# Fitting a nanobody to a helix and loop on a DUF3303 protein

The site posed a mixed chemical problem: aromatic rings, charged arginines and exposed backbone lay close together across a helix, a loop and a neighboring strand. A binder had to cover the nonpolar surfaces while leaving the polar groups with partners or access to water. The target was a DUF3303 domain-containing protein, and the binder was a nanobody (VHH).

Target sequence: MLFMVIEHFRGGNPLPVYNRFRSQGRLAPEGLTYVSSWVSEDLTTCYQVMETKERKLLDEWIANWNDVVDFEVVPVITSAEASSKVFRNGSE

Starting nanobody: EVQLVESGGGLVQPGRSLTLSCAASGFIDDYDYIGWYRQAPGKQRELVAAIFRGGPEYADSVKGRFTISRDNAKNSIYLQMNSLRPEDTALYYCAALSFGKPRDYWGQGTQVTVSS

The two are predicted to dock like this:
């Protein structure tokens, strides 16, 4: 399962997140994999793709950061997967 | 894949010096933070010294006493610890951390004990 995790730094402030990462790392449980991320040019928002077989692992990870980040979690698929579903499932 | 192995810890008297070594296997050149962290009993792990994008970064408590260096040919990272104090007593970890990498890497640690 892929998730787009939208991270809004609380107060628009990235420093608490980057400081914790610098001292403790990502704090991701085993079985939750970072795929890729992008940060808005104003440094207020991170758009991050995470992969796991268990939604619980994503929730455990979020709990380590929820004091400094407001999260939005969106289940996603790749564009290739979406294309296959649109033309295969939608034509029926 | 990365493996990090620390060495050089031990028991030393206050005011003495010690050199820690970290042998890395695997590619670490594009990690954001490559360096040394420590954890004292009952405390959270903290940054000691790391190489960040071409420059060293030090915790305030060790500035002027500790020096980080890297030997690219040996794929090794060193921490020279001078003027050691009892409060430097901790388990010292080598680490490679990056926001842009799937995994953080931590060594198993080497103990430094500063006691008279």
């Amino acid at each position: 399962m892929l998730f787009m995790v939208i991270e809004h730094f609380r107060g628009g402030n990235p420093l608490p997140v980057y400081n914790r990462f610098r001292s403790q790392g990502r704090l991701a449980p085993e079985g939750l994999t970072y795929v890729s991320s992008w940060v808005s040019e104003d440094l207020t928002t991170c758009y991050q793709v995470m992969e796991t077989k268990e939604r619980k692992l994503l929730d455990e990870w979020i709990a380590n950061w929820n004091d400094v980040v407001d999260f939005e979690v969106v289940p996603v698929i790749t564009s290739a997967e979406a294309s296959s579903k649109v033309f295969r499932n939608g034509s029926e | 894949e990365v493996q990090l192995v620390e060495s050089g810890g031990g028991l030393v008297q206050p005011g003495r010096s010690l050199t820690l070594s970290c042998a890395a296997s695997g590619f670490i050149d594009d990690y954001d933070y490559i360096g040394w962290y420590r954890q004292a009993p009952g405390k959270q792990r903290e940054l000691v010294a790391a190489i960040f994008r071409g420059g060293p970064e030090y915790a305030d408590s060790v500035k002027g006493r500790f020096t980080i260096s890297r030997d690219n040919a040996k794929n090794s990272i060193y921490l020279q610890m001078n003027s050691l104090r009892p409060e430097d007593t901790a388990l010292y970890y080598c680490a490679a951390l990056s926001f842009g990498k799937p995994r953080d890497y931590w060594g198993q640690g080497t103990q430094v004990t500063v006691s008279s």

All structures and binding effects described here were computed, and none was measured. Numbering runs sequentially along each chain and follows no antibody scheme.

In the starting model, nanobody Y33 in CDR1, E57 in CDR2 and framework Y37 gathered around R22 on the target helix. From CDR3, L97, F99 and D104 together covered target Y18, F21 and G25. Each trial was made on the current lead, initially this starting design.

## Trial 1: F99Y and D104T

Together, F99Y and D104T were predicted to diminish binding. Nanobody F99 had rested against target Y18 and F21, while D104 had hydrogen-bonded to the backbone of target R26. A hydroxyl added at the aromatic patch or the loss of the carboxylate could have been responsible, but the variant could not be placed reliably, and the two effects were not separable.

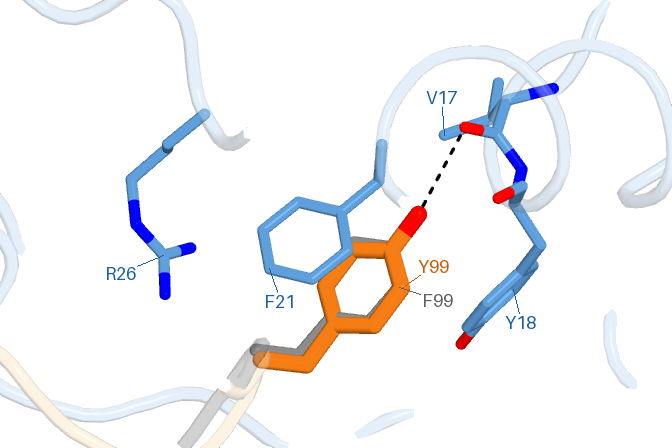
F99Y beside target V17, Y18, F21 and R26, with the old side chain gray, the new one orange and target residues blue. Each close-up shows one of several predicted models, with close polar atoms joined by dashes; the text follows the consensus of the predictions, so the two can differ.

## Trial 2: S98T

S98T underperformed in silico. The CDR3 serine had only grazed target F21 and R26, and the threonine variant had no dependable binding geometry. Its extra methyl group may have crowded the loop or restricted its shape.

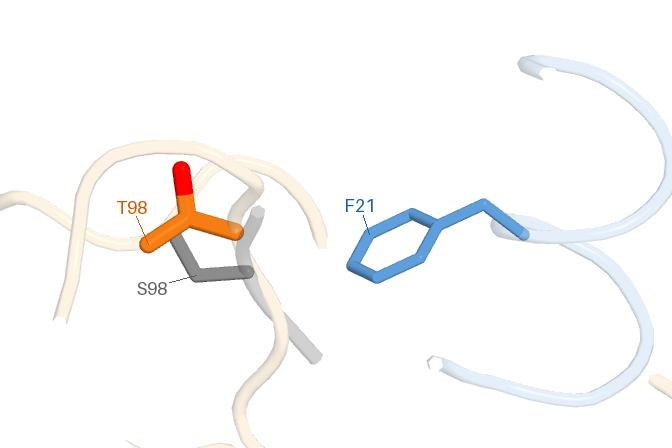
S98T shown with target F21.

## Trial 3: K101V

Predicted binding was weaker with K101V. In CDR3, K101 had made only glancing contact with target R26 and Y34, and the variant's placement was uncertain, so the contacts did not explain the loss.

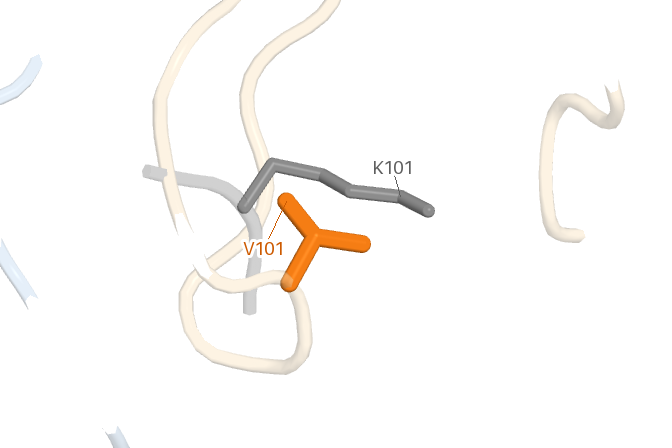
K101V, with no target residue near enough to draw.

## Trial 4: D104I

The predicted effect of D104I was negative. Nanobody D104 had lain against target G25 and hydrogen-bonded to the R26 backbone, a bond that isoleucine's side chain cannot make. No reliable complex emerged, but this result and trial 1 both fitted a preference for aspartate beside the target loop.

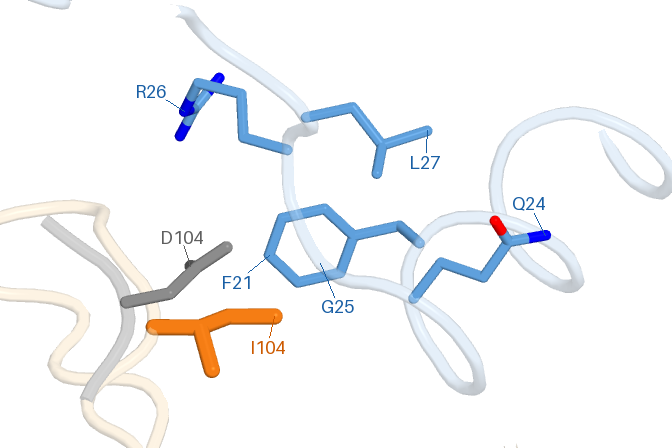
D104I laid onto the earlier design's pose, among target F21, Q24, G25, R26 and L27.

## Trial 5: Y33H and P102S

The variant with Y33H and P102S underperformed the current lead in silico. Nanobody Y33 had leaned on target R22, and P102 in CDR3 had brushed target Y34. A smaller ring or a looser loop might have hurt, though the modelled complex was too uncertain to tell.

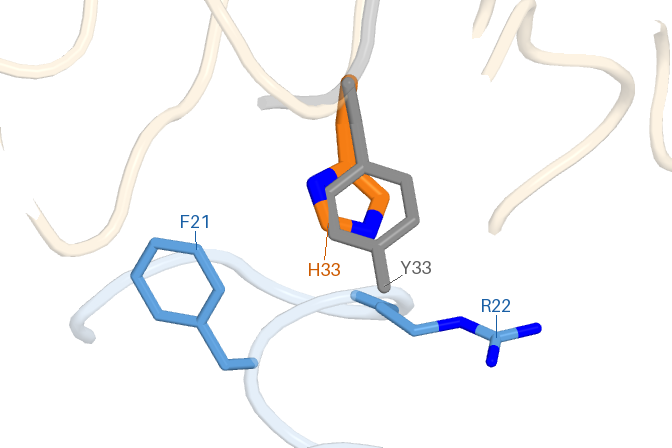
Y33H next to target F21 and R22.

## Trial 6: D32Q and I34V

D32Q and I34V left predicted binding about the same. Neither CDR1 position held a steady contact with the target before or after, which plausibly explained why removing a charge and trimming a hydrophobic side chain mattered little. The changes were not kept.

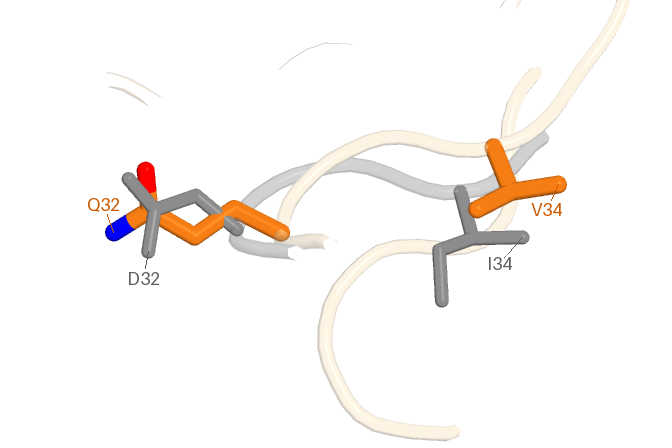
D32Q and I34V, with no target residue within drawing range.

## Trial 7: S98W

S98W was predicted to diminish binding. A bulky indole replaced the serine that had skimmed target F21 and R26, and the nanobody no longer took up a well-defined position. Taken with S98T, this suggested little room for a larger side chain.

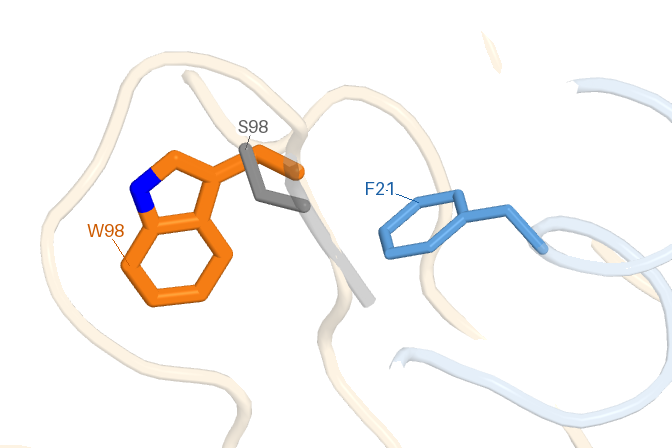
S98W shown with target F21.

## Trial 8: Y33D and F99W

The combined predicted effect of Y33D and F99W was neutral. Nanobody D33 stayed against target R22 and added a salt bridge, and nanobody F52 also met that arginine. W99 preserved the phenylalanine's contacts and extended to target V17. These additions brought no net benefit, perhaps because partly burying an aspartate carried a cost. The starting design remained the current lead.

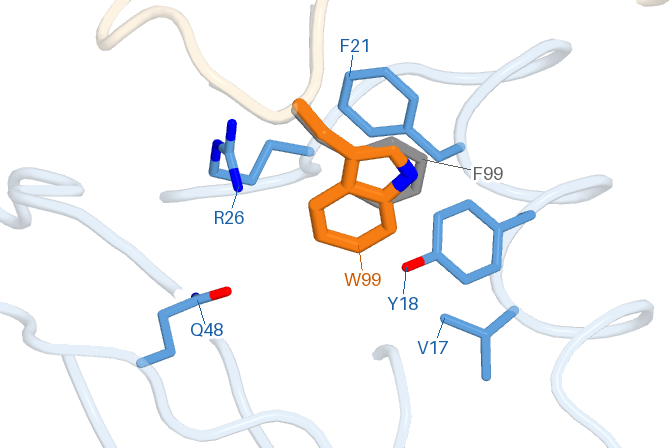
F99W among target V17, Y18, F21, R26 and Q48.

## Trial 9: S98G

Predicted binding was far stronger with S98G. Where serine had made only marginal contact, the G98 backbone hydrogen-bonded to target R26. Farther along CDR3, P102 gained a backbone-to-backbone hydrogen bond with target Y34. Glycine lacks a side chain and allows unusual backbone angles, so it probably let the loop settle against the target, consistent with the losses for threonine and tryptophan. This variant became the current lead.

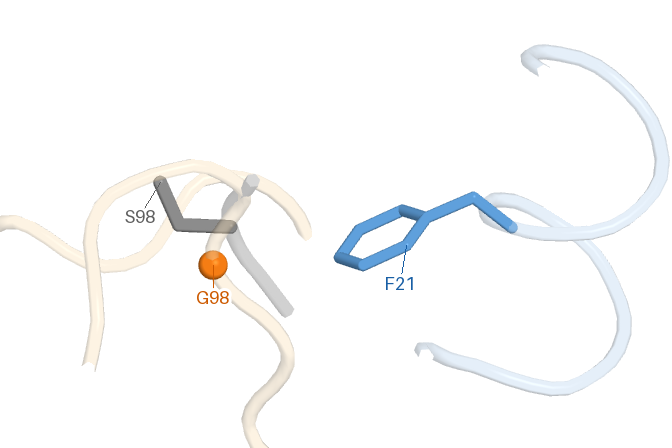
S98G shown with target F21.

## Trial 10: Y33R and F99Y

Y33R with F99Y underperformed by a wide margin in silico. In the current lead, Y33 lay against both F21 and R22 of the target, and F99 against target Y18 and F21. The variant gave no trustworthy complex. Repulsion between the new arginine and target R22 was plausible, as was a poorly accommodated hydroxyl on Y99, but neither change was tested alone.

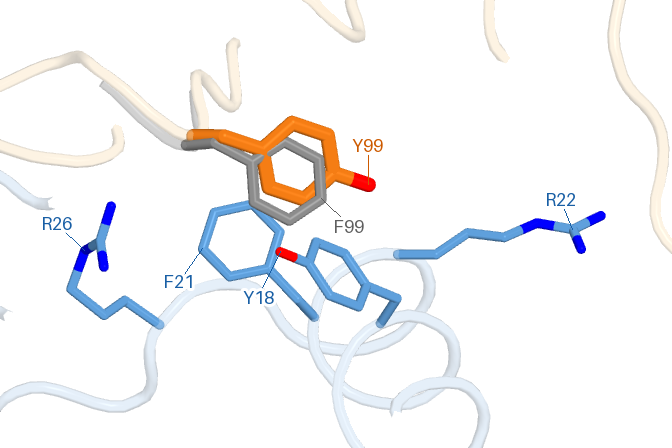
F99Y with target Y18, F21, R22 and R26.

## Trial 11: Y33Q

Y33Q had a strongly negative predicted effect. Glutamine still touched target R22 and hydrogen-bonded to its backbone, but gave up the tyrosine's contact with target F21. Nanobody F52 gained contact with R22 as framework L47 lost it, and the backbone bonds from G98 and P102 disappeared. The tyrosine may therefore have helped to hold the nanobody in an orientation that suited CDR3.

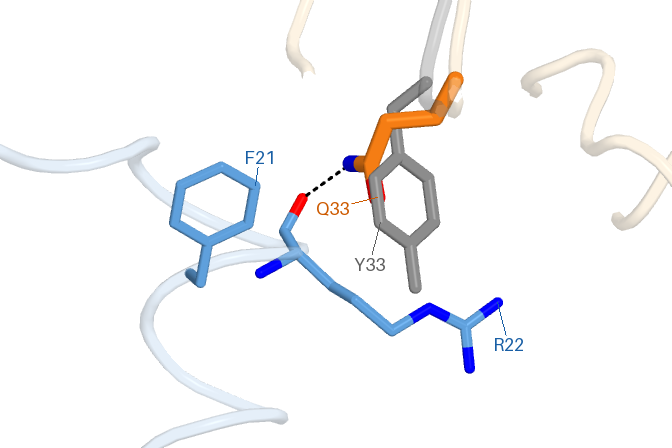
Y33Q beside target F21 and R22.

## Trial 12: Y33W and L97H

Y33W and L97H together were predicted to diminish binding sharply. Nanobody W33 retained contact with target F21 and R22, while H97 kept leucine's contacts with target F21 and G25 and also reached R22. However, the bond from nanobody G98 to target R26 was lost. Either the larger ring or the polar histidine could have shifted the loop.

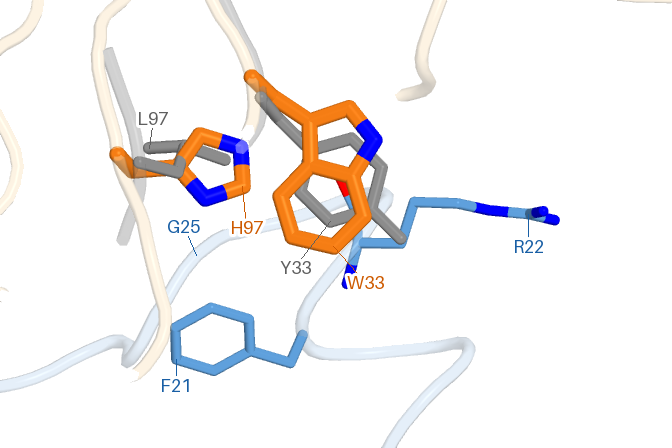
L97H and Y33W with target F21, R22 and G25.

## Trial 13: G100S and P102Y

Predicted binding was much weaker after G100S and P102Y. Nanobody position 100 remained at the fringe of target R26 and Y34, while Y102 kept the backbone bond to Y34 and added contact with target T33. The contacts did not account for the drop, although losing proline's rigidity was one possibility.

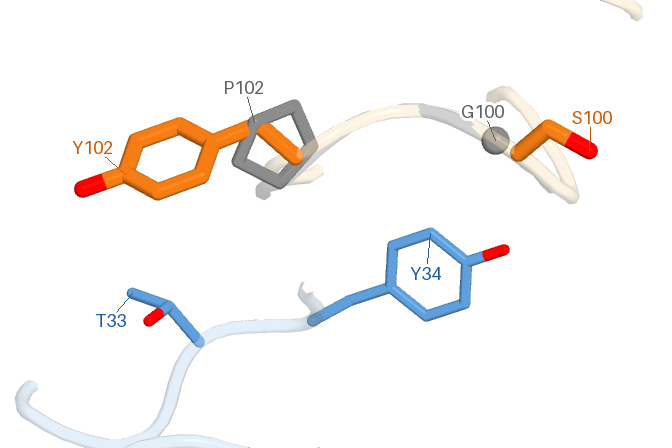
P102Y and G100S near target T33 and Y34.

## Trial 14: P102S

On its own, P102S underperformed in silico. The backbone hydrogen bond to target Y34 survived, as it had with tyrosine. Proline's value therefore seemed to lie in its ring, which may have held CDR3 in a shape ready to meet the strand.

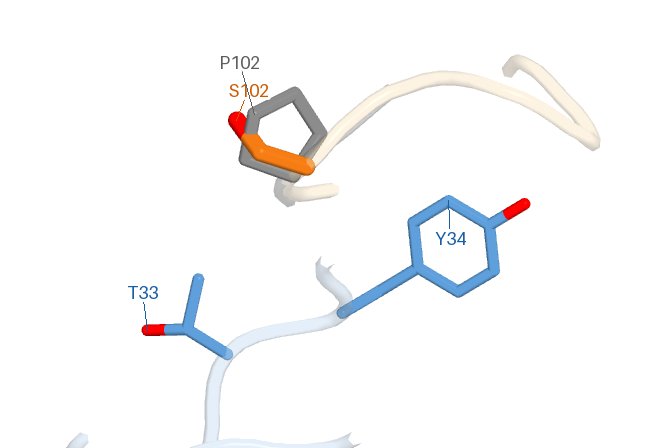
P102S near target T33 and Y34.

## Trial 15: E57D

E57D was predicted to boost binding. Both acids formed a salt bridge from CDR2 to target R22, so the type of contact was unchanged. Aspartate is one methylene shorter and may have positioned the charge better, or lost less freedom on binding. The change joined S98G in the current lead.

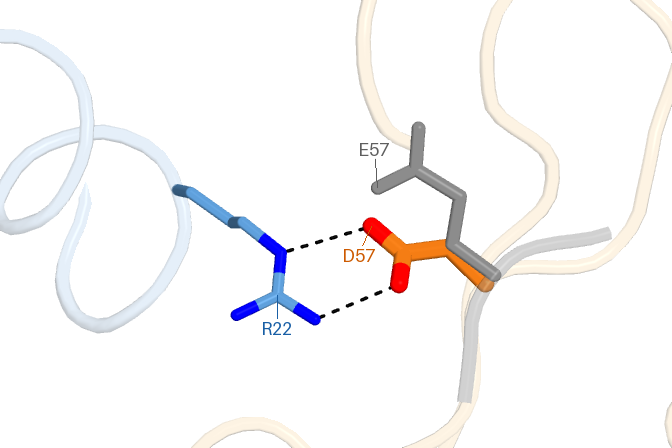
E57D shown with target R22.

## Trial 16: A59E and G100S

A59E with G100S outperformed the current lead in silico. Position 59 in CDR2 had no persistent target contact as either residue, and S100, like the glycine before it, only grazed target R26 and Y34. The contacts offered no explanation, and neither change could be credited alone. Both were carried forward. The result also hinted that P102Y had been the more damaging change in trial 13.

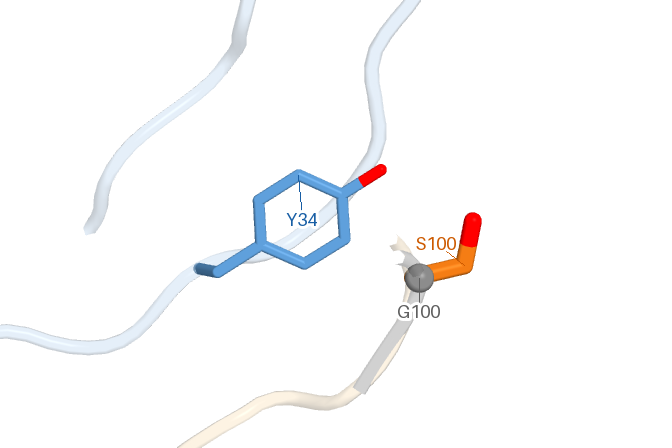
G100S shown with target Y34.

## Trial 17: F99L

Predicted binding was essentially unchanged by F99L. Like phenylalanine, leucine nestled against target Y18 and F21 and kept the backbone hydrogen bond to target R26. This suggested that nonpolar bulk was sufficient here without an aromatic ring. The current lead kept F99.

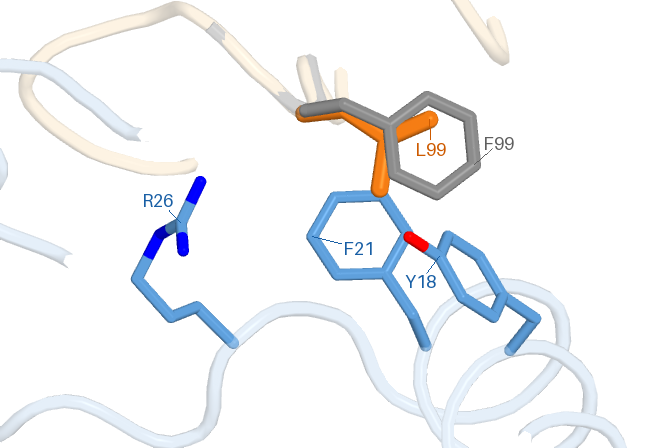
F99L beside target Y18, F21 and R26.

## The resulting design

The best design was the variant from trial 16, carrying E57D, A59E, S98G and G100S. Its predicted binding was far stronger than that of the starting nanobody, and its interface was modelled with confidence.

Final nanobody: EVQLVESGGGLVQPGRSLTLSCAASGFIDDYDYIGWYRQAPGKQRELVAAIFRGGPDYEDSVKGRFTISRDNAKNSIYLQMNSLRPEDTALYYCAALGFSKPRDYWGQGTQVTVSS

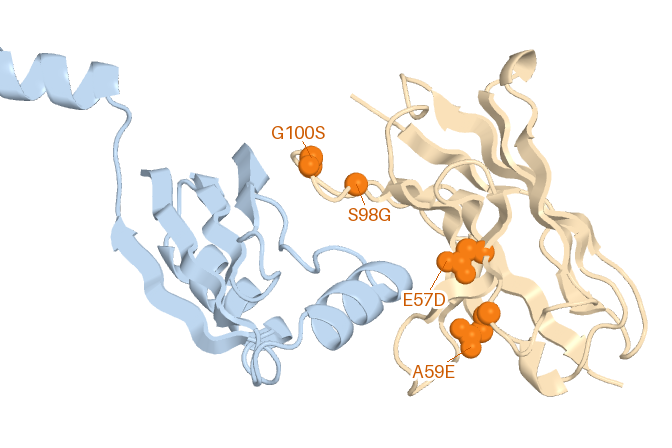
The whole final complex, with the target pale blue, the nanobody pale orange and side chains that differ from the start as orange spheres.

## What this target wants from a binder

The predictions favored a CDR3 whose backbone could reach the target's loop and strand. That meant glycine at nanobody position 98, bonding to target R26, and proline at 102, bonding to target Y34. Aspartate at 104 supplied a partner for the target's R26 backbone. Nonpolar side chains at 97 and 99 covered the patch around target Y18 and F21, with phenylalanine and leucine serving about equally at 99.

Around target R22, the models favored tyrosine at nanobody position 33 and an acid at 57, preferably aspartate. Framework Y37, L47 and W106 completed the contact with the helix but were never varied. Nanobody E59 and S100 were favored as a pair, for reasons that remained unclear.

The predictions argued against larger residues at nanobody position 98, replacing P102 or D104, valine at 101 and, with G98 in place, glutamine at 33. Y33H, Y33R, Y33W, L97H and F99Y appeared only in unfavorable pairs, so the case against each was less certain. Extra side-chain contacts alone did not assure stronger predicted binding, and the largest gain came from removing a side chain.